The binder covers a surface of ribosomal silencing factor RsfS, from Verrucomicrobiota, where helices, strands and loops bring hydrophobic and charged side chains together. All structures and effects on binding described here come from computer prediction, not from laboratory measurement.

Target sequence: MDSRKLALLCRELADNKKAEDIAILDVRELSSVTDYFVIASGTSEPHLRAIVDEITDKLRDEHDVRPKAIDGTLQAAWVVLDYFDVIVHVMRQDVRERYDLETLWGDAPRLKPRQRRTRTPSRKA

Starting nanobody (VHH): EVQLVESGGGLVQPGGSLTLSCAASGFTVSSYLMAWYRQAPGKKRELVAGIFSNGRTGYADSVKGRFTISRDNAKNSVYLQMNSLRAEDTAVYYCAASQNEYLPPGRDVYWGQGTLVTVSS

Predicted complex (target, then binder):
Amino acid sequence: MDSRKLALLCRELADNKKAEDIAILDVRELSSVTDYFVIASGTSEPHLRAIVDEITDKLRDEHDVRPKAIDGTLQAAWVVLDYFDVIVHVMRQDVRERYDLETLWGDAPRLKPRQRRTRTPSRKA
Amino acid sequence: EVQLVESGGGLVQPGGSLTLSCAASGFTVSSYLMAWYRQAPGKKRELVAGIFSNGRTGYADSVKGRFTISRDNAKNSVYLQMNSLRAEDTAVYYCAASQNEYLPPGRDVYWGQGTLVTVSS
Repeated sequence: MDSRKLALLCRELADNKKAEDIAILDVRELSSVTDYFVIASGTSEPHLRAIVDEITDKLRDEHDVRPKAIDGTLQAAWVVLDYFDVIVHVMRQDVRERYDLETLWGDAPRLKPRQRRTRTPSRKA
Repeated sequence: EVQLVESGGGLVQPGGSLTLSCAASGFTVSSYLMAWYRQAPGKKRELVAGIFSNGRTGYADSVKGRFTISRDNAKNSVYLQMNSLRAEDTAVYYCAASQNEYLPPGRDVYWGQGTLVTVSS
């Protein structure tokens, strides 16, 4: 799967579980190890688990995509899903602000979501 | 064996300057994300500044324009130049290193023991 498409899919999956402040950082010109960071916030350990499980289960079951590694822990309120060209950070908001990965990568462009992926059939009458 | 040894902390008056050093062994600082974090009494550890393997830097808003992170590859060391110091900069400062381009909590990040900076009138 194309790394941009994978990043957008990870955002969609995080959004399915009401993750907050979902950002995609395009690091292709800044990093030698990955193409995109997807960063999403949860409010509690069960919420973080729900986000992580939605991403991992759906990518595995619907796309046959598995992570190279999973790092961090739910107890630390920071889980990292390493999908090679996309690295997903699922964090409690206070942990996200304290470690401030987005400031470290502040020169990375943010990727806009594709309109098709955010379209819902809200006018089914 | 990976080691990070911070030095340069001390007592300084408001408006003063200090330079912190982080000497690394067991890895090459230019191949790692290197960062400074700080922890004030009763507070959680927070990012101050970082320098990536390619030389790009990032700074917390609270220190922009006052602090500068740099490295010296020949000495395998990272520095934090702190200018215009304020009482709220009082903290233990920790050097951190990560093979990844992120600094998760846990075993994939190396931490020094810290050096104390006290800013007091």

Numbering runs sequentially along each chain, not by an antibody scheme. Each design edits the binding loops (CDRs) of the working design, the best binder so far.

What happens with Q to E at position 99 and L to F at position 103, both in CDR3? Q99 has no steady contact, while L103 grazes target W78, Y99 and L104.

Prediction: The pair comes out ahead and becomes the working design. F103 rests against target L104, and E99 finds no steady partner. The larger ring may improve packing, though neither edit is tested alone.

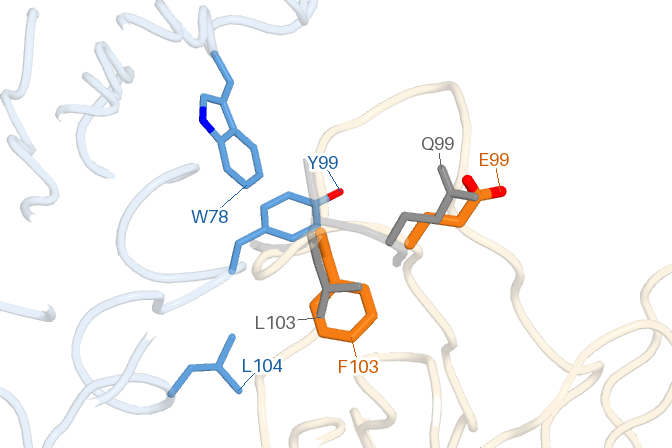
Q to E at 99 and L to F at 103, with old side chains gray, new ones orange, and target W78, Y99 and L104 blue. Here and below, any dashes link polar atoms that lie close in one sampled model; the description keeps to bonds found in a majority of the models.

How does R to W at position 56 in CDR2 fare? The arginine lies against target L30 and W105 and forms a salt bridge with D107.

Prediction: It falls far behind. The binder cannot be placed reliably, perhaps because a bulky, neutral ring cannot replace the charge pairing.

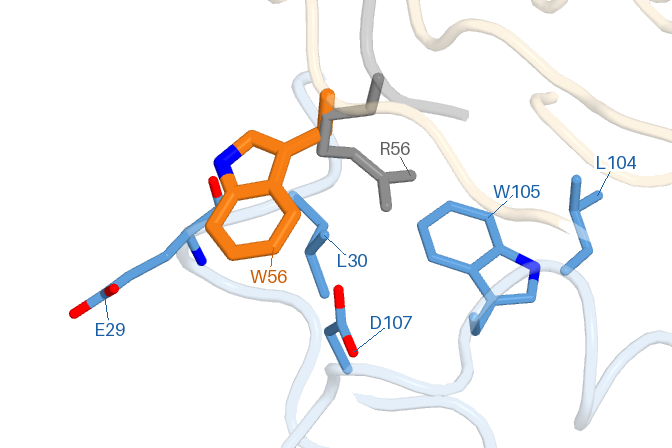
R to W at 56, near target L30, W105 and D107.

What about G to K at position 50 in CDR2, with P to F at position 104 in CDR3? G50 brushes target L104, and P104 brushes target W78.

Prediction: This design lands far behind, with no dependable binding geometry. Lysine may lack room, or losing proline may loosen CDR3.

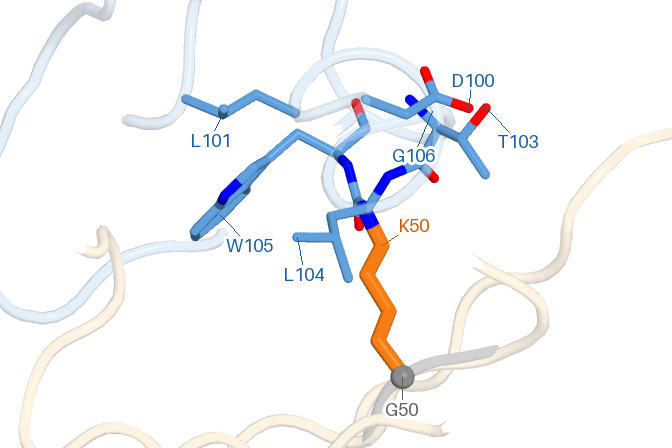
G to K at 50, overlaid on the earlier pose near target D100, L104 and W105.

What follows from F to L at position 52 in CDR2 and P to N at position 105 in CDR3? F52 contacts target L104 and W105, while P105 meets target A76 and W78.

Prediction: The pair comes out far behind. L52 keeps only target W105, and N105 has no steady partner. Binder P104 gains target W78, but binder E101 loses its backbone hydrogen bond to target W105, and binder Y102 loses target L101. Thinner hydrophobic packing probably unsettles the neighbours.

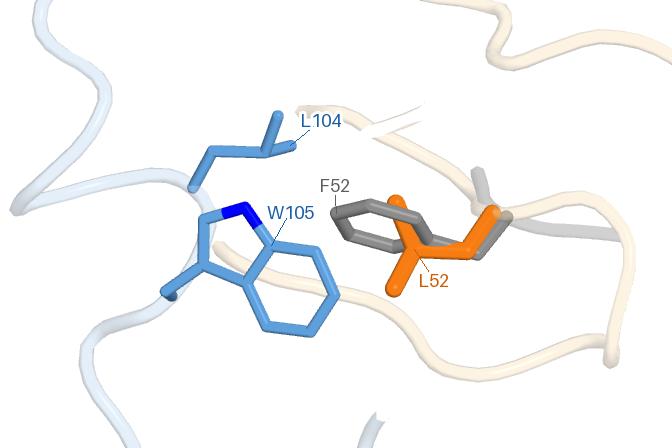
F to L at 52, beside target L104 and W105.

How do E to Y at position 101 and Y to I at position 102 affect CDR3? E101 touches target V33 and hydrogen-bonds to S31 and, through the backbone, W105. Y102 sits against target W78, V80, H89 and L101.

Prediction: They put the design far behind. Y101 meets target V33, F37 and W105 without those hydrogen bonds, and I102 retains only target V80. Binder N54 also loses its hydrogen bond to the target L30 backbone. Both polar and aromatic losses may contribute.

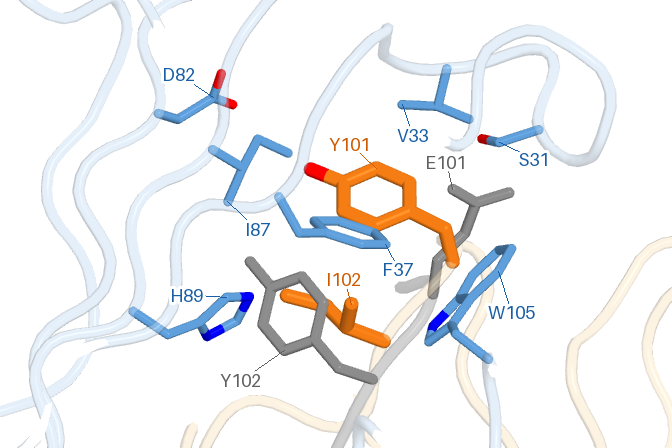
E to Y at 101 and Y to I at 102, near target S31, V33, F37 and W105.

What comes of G to D at position 50, with R to G at position 107 in CDR3? G50 lightly touches target L104, and R107 forms a salt bridge with target D71.

Prediction: The result is far behind, and its placement is uncertain. Adding negative charge while removing positive charge plausibly suits this aspartate-bearing surface poorly.

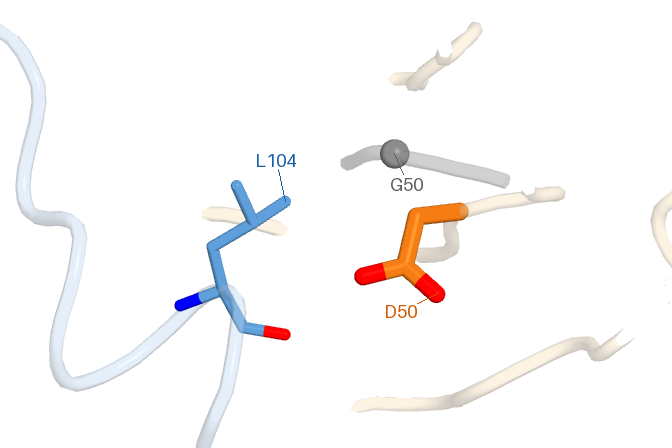
G to D at 50, beside target L104.

What if the edits are F to Y at position 52 and F to R at position 103? Both phenylalanines lean on target L104.

Prediction: This design ends up far behind, without a trustworthy pose. More polar side chains may be unwelcome around that leucine.

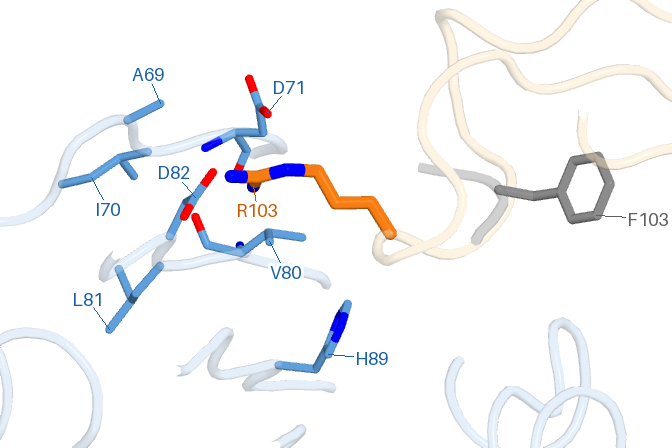
F to R at 103, overlaid on the earlier pose near target D71, V80 and D82.

Where do R to Y at position 56 and R to S at position 107 lead? R56 contacts target L30 and W105 and pairs with target D107, while binder R107 pairs with target D71.

Prediction: The design comes out behind. Y56 keeps the same neighbours and hydrogen-bonds to the target backbone at L104 and D107. S107 has no steady contact, and binder L33 and F103 lose target L104. The new bonds seem insufficient to offset the lost salt bridges and packing.

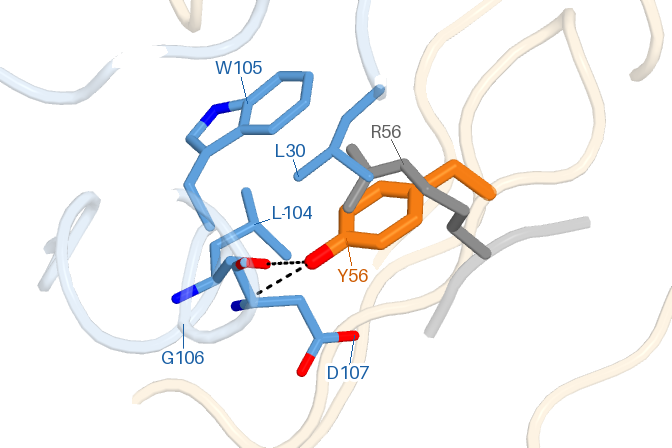
R to Y at 56, near target L30, L104, W105 and D107.

How does G to D at position 50 fare with Y to D at position 102? G50 skims target L104, and Y102 contacts target W78, V80, H89 and L101.

Prediction: Together they fall far behind, leaving no reliable placement. Burying a carboxylate where the ring sits is probably costly, though position 50 may also contribute.

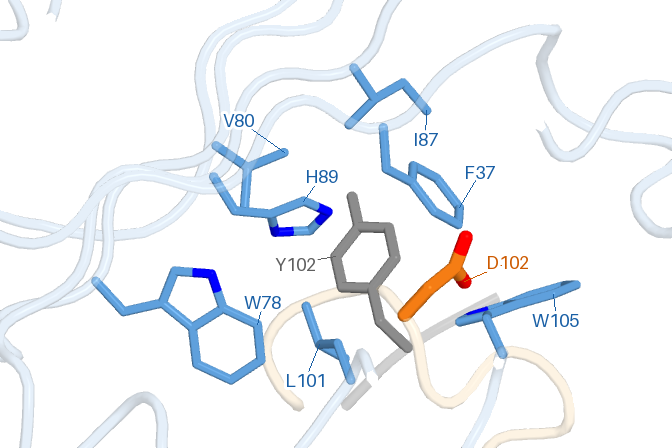
Y to D at 102, among target F37, W78, V80 and H89.

What about E to R at position 101 and Y to T at position 102? E101 engages target S31, V33 and W105, while Y102 covers the patch around target V80.

Prediction: The pair trails far behind, with no clear pose. Reversing the charge and removing the ring could disrupt both hydrogen bonding and packing.

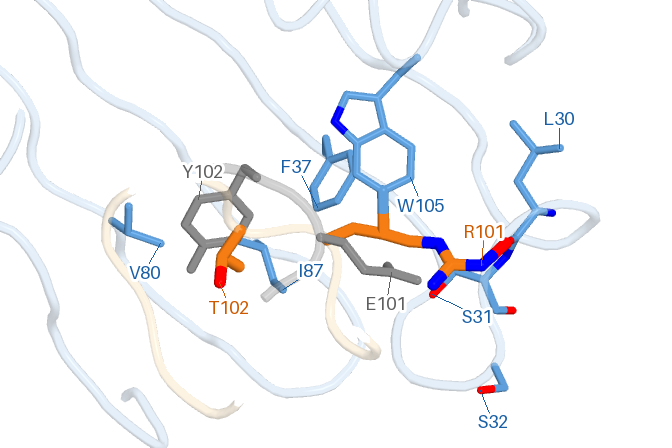
E to R at 101 and Y to T at 102, near target S31, F37, V80 and W105.

What does N to R at position 100 in CDR3 do? The asparagine has no lasting target contact.

Prediction: This edit comes out ahead and joins the working design. R100 forms a salt bridge with target D71, and binder R56 gains a hydrogen bond to the target L30 backbone. The long, positive side chain likely reaches an acid that asparagine leaves unused.

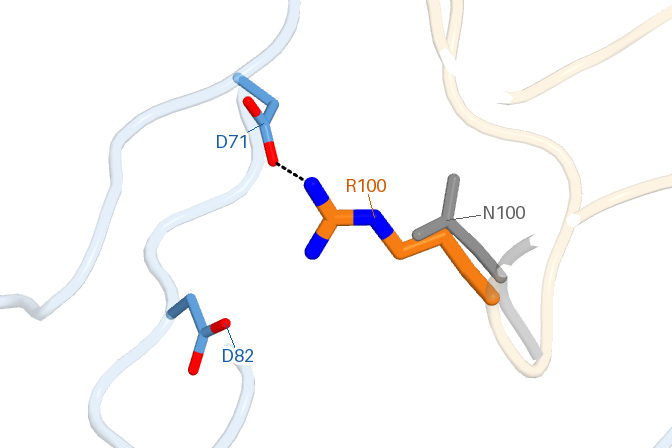
N to R at 100, near target D71 and D82.

What happens with F to W at position 52 and P to W at position 104? F52 rests on target L104 and W105, while P104 just reaches target W78.

Prediction: The design falls behind. W52 keeps its partners, and W104 spreads across target D71, G72, W78 and V80. Binder K44 pairs with target E97 and binder P105 meets target Y99, but binder N54 and R56 lose their hydrogen bonds to the target L30 backbone. The larger rings may shift the binder, so added contact need not mean a better fit.

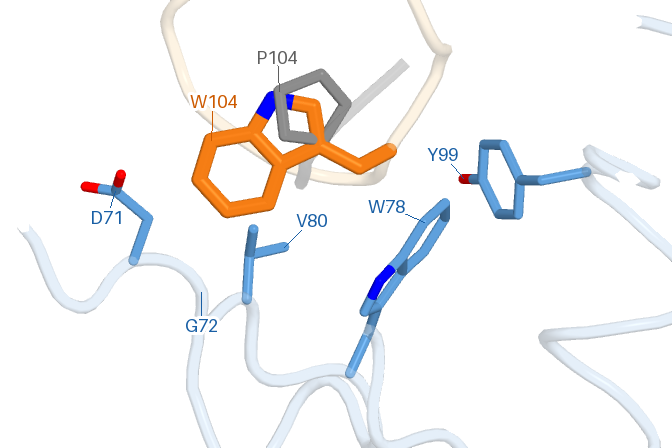
P to W at 104, near target D71, G72, W78 and V80.

How does Y to H at position 102 fare? The tyrosine now contacts target F37, V80, I87, H89 and L101.

Prediction: Histidine comes out behind. It loses target F37 and L101, and binder L33 loses target L104. Binder P104 gains target D71 and V80, while binder D108 sits near the like-charged D71. A smaller, more polar ring probably fills this hydrophobic patch less well.

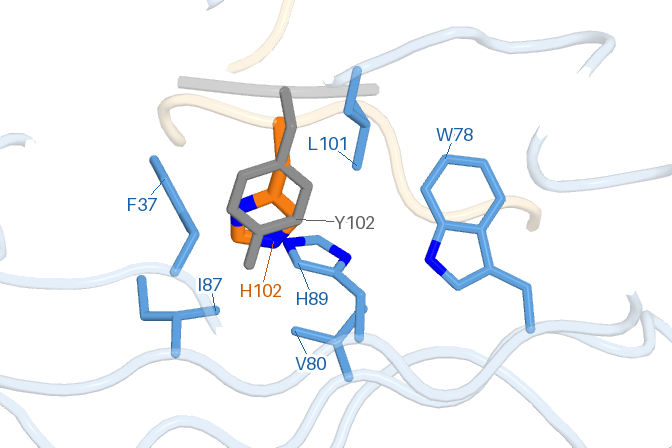
Y to H at 102, among target F37, V80, I87, H89 and L101.

What follows from R to S at position 56? The arginine touches target L30 and W105, hydrogen-bonds to the L30 backbone and pairs with D107.

Prediction: Serine leaves the design far behind. It keeps only the packing against target L30. Binder Y102 loses target F37, and binder P105 loses target A76. Both reach and charge appear to matter.

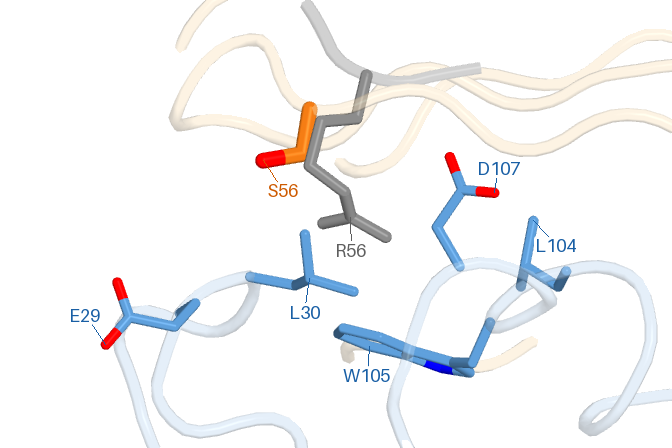
R to S at 56, near target L30, W105 and D107.

What comes of G to N at position 58 in CDR2, with Y to F at position 102? G58 grazes target T103 and L104, and Y102 contacts target F37, V80, I87, H89 and L101.

Prediction: The pair moves ahead, and both edits enter the working design. N58 nestles against target L104 and D107, hydrogen-bonding to the L104 backbone and to D107. F102 trades target I87 for W78, while binder N54 loses its bond to target L30. The new hydrogen bonds, the less polar ring, or both may explain the gain.

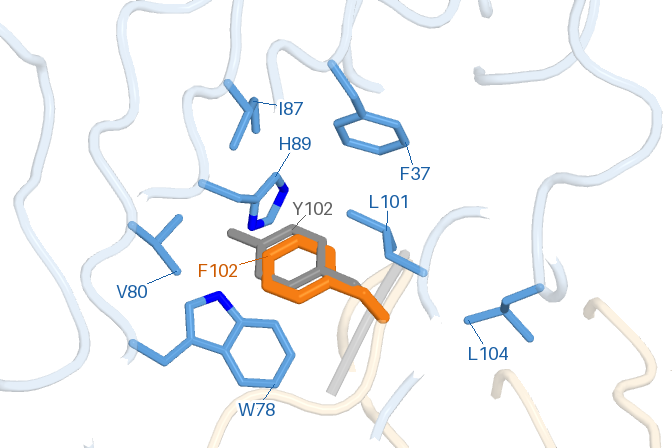
Y to F at 102, among target F37, W78, V80, H89 and L101.

What does R to V at position 56 do? The arginine lies along target L30 and W105 and makes its salt bridge with D107.

Prediction: Valine comes out far behind. It retains only target L30, and binder N58 loses its hydrogen bond to target D107, although binder P104 gains target W78. A short hydrophobic side chain apparently does only part of arginine's job.

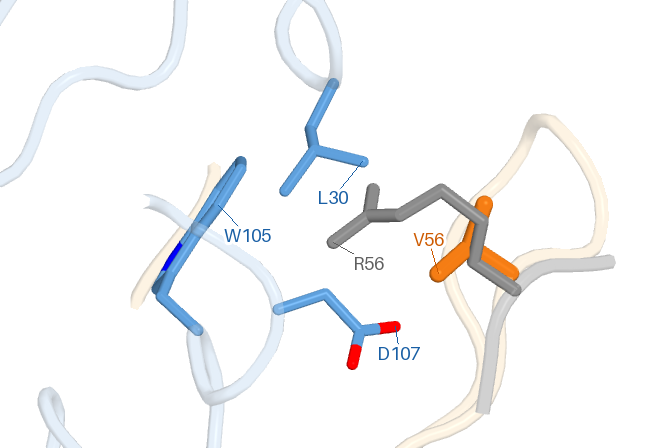
R to V at 56, near target L30, W105 and D107.

The best design overall carries G to N at 58, Q to E at 99, N to R at 100, Y to F at 102 and L to F at 103. It comes out far ahead of the start in the prediction, with a confidently modelled interface.

Final sequence: EVQLVESGGGLVQPGGSLTLSCAASGFTVSSYLMAWYRQAPGKKRELVAGIFSNGRTNYADSVKGRFTISRDNAKNSVYLQMNSLRAEDTAVYYCAASEREFFPPGRDVYWGQGTLVTVSS

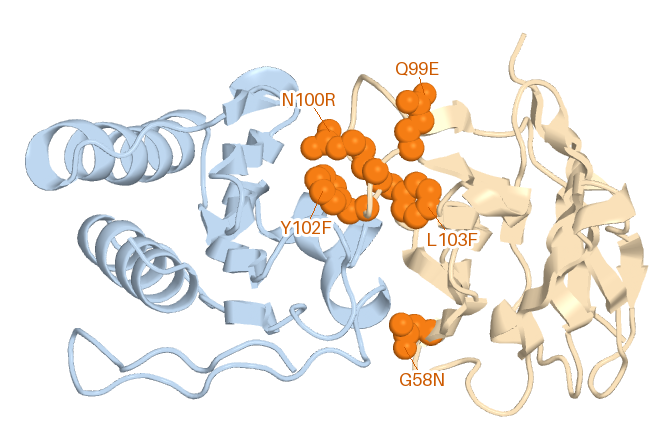
The final complex, with the target pale blue, the binder pale orange and side chains that differ from the start as orange spheres.

The predictions favor a hydrophobic core supported by specific polar contacts. Binder F102 covers target F37, W78, V80, H89 and L101, a patch that also accepts tyrosine. Binder L33, L47, F52 and F103 gather around target L104, binder P105 meets target A76 and W78, and the binder's framework Y37 and W111 rest on target Y99.

For the polar contacts, they favor arginine at 56 facing target D107, and arginines at 100 and 107 facing target D71. Glutamate at 101 hydrogen-bonds to target S31 and W105, and asparagine at 58 to target L104 and D107. Only positions 56, 100 and 102 are tested by single edits, so the other preferences are less certain.

The predictions argue against replacing binder R56 or putting a smaller, more polar residue at 102. More tentatively, paired edits warn against charge at 50 or 103, large rings at 104, and replacing binder F52, E101, P105 or R107.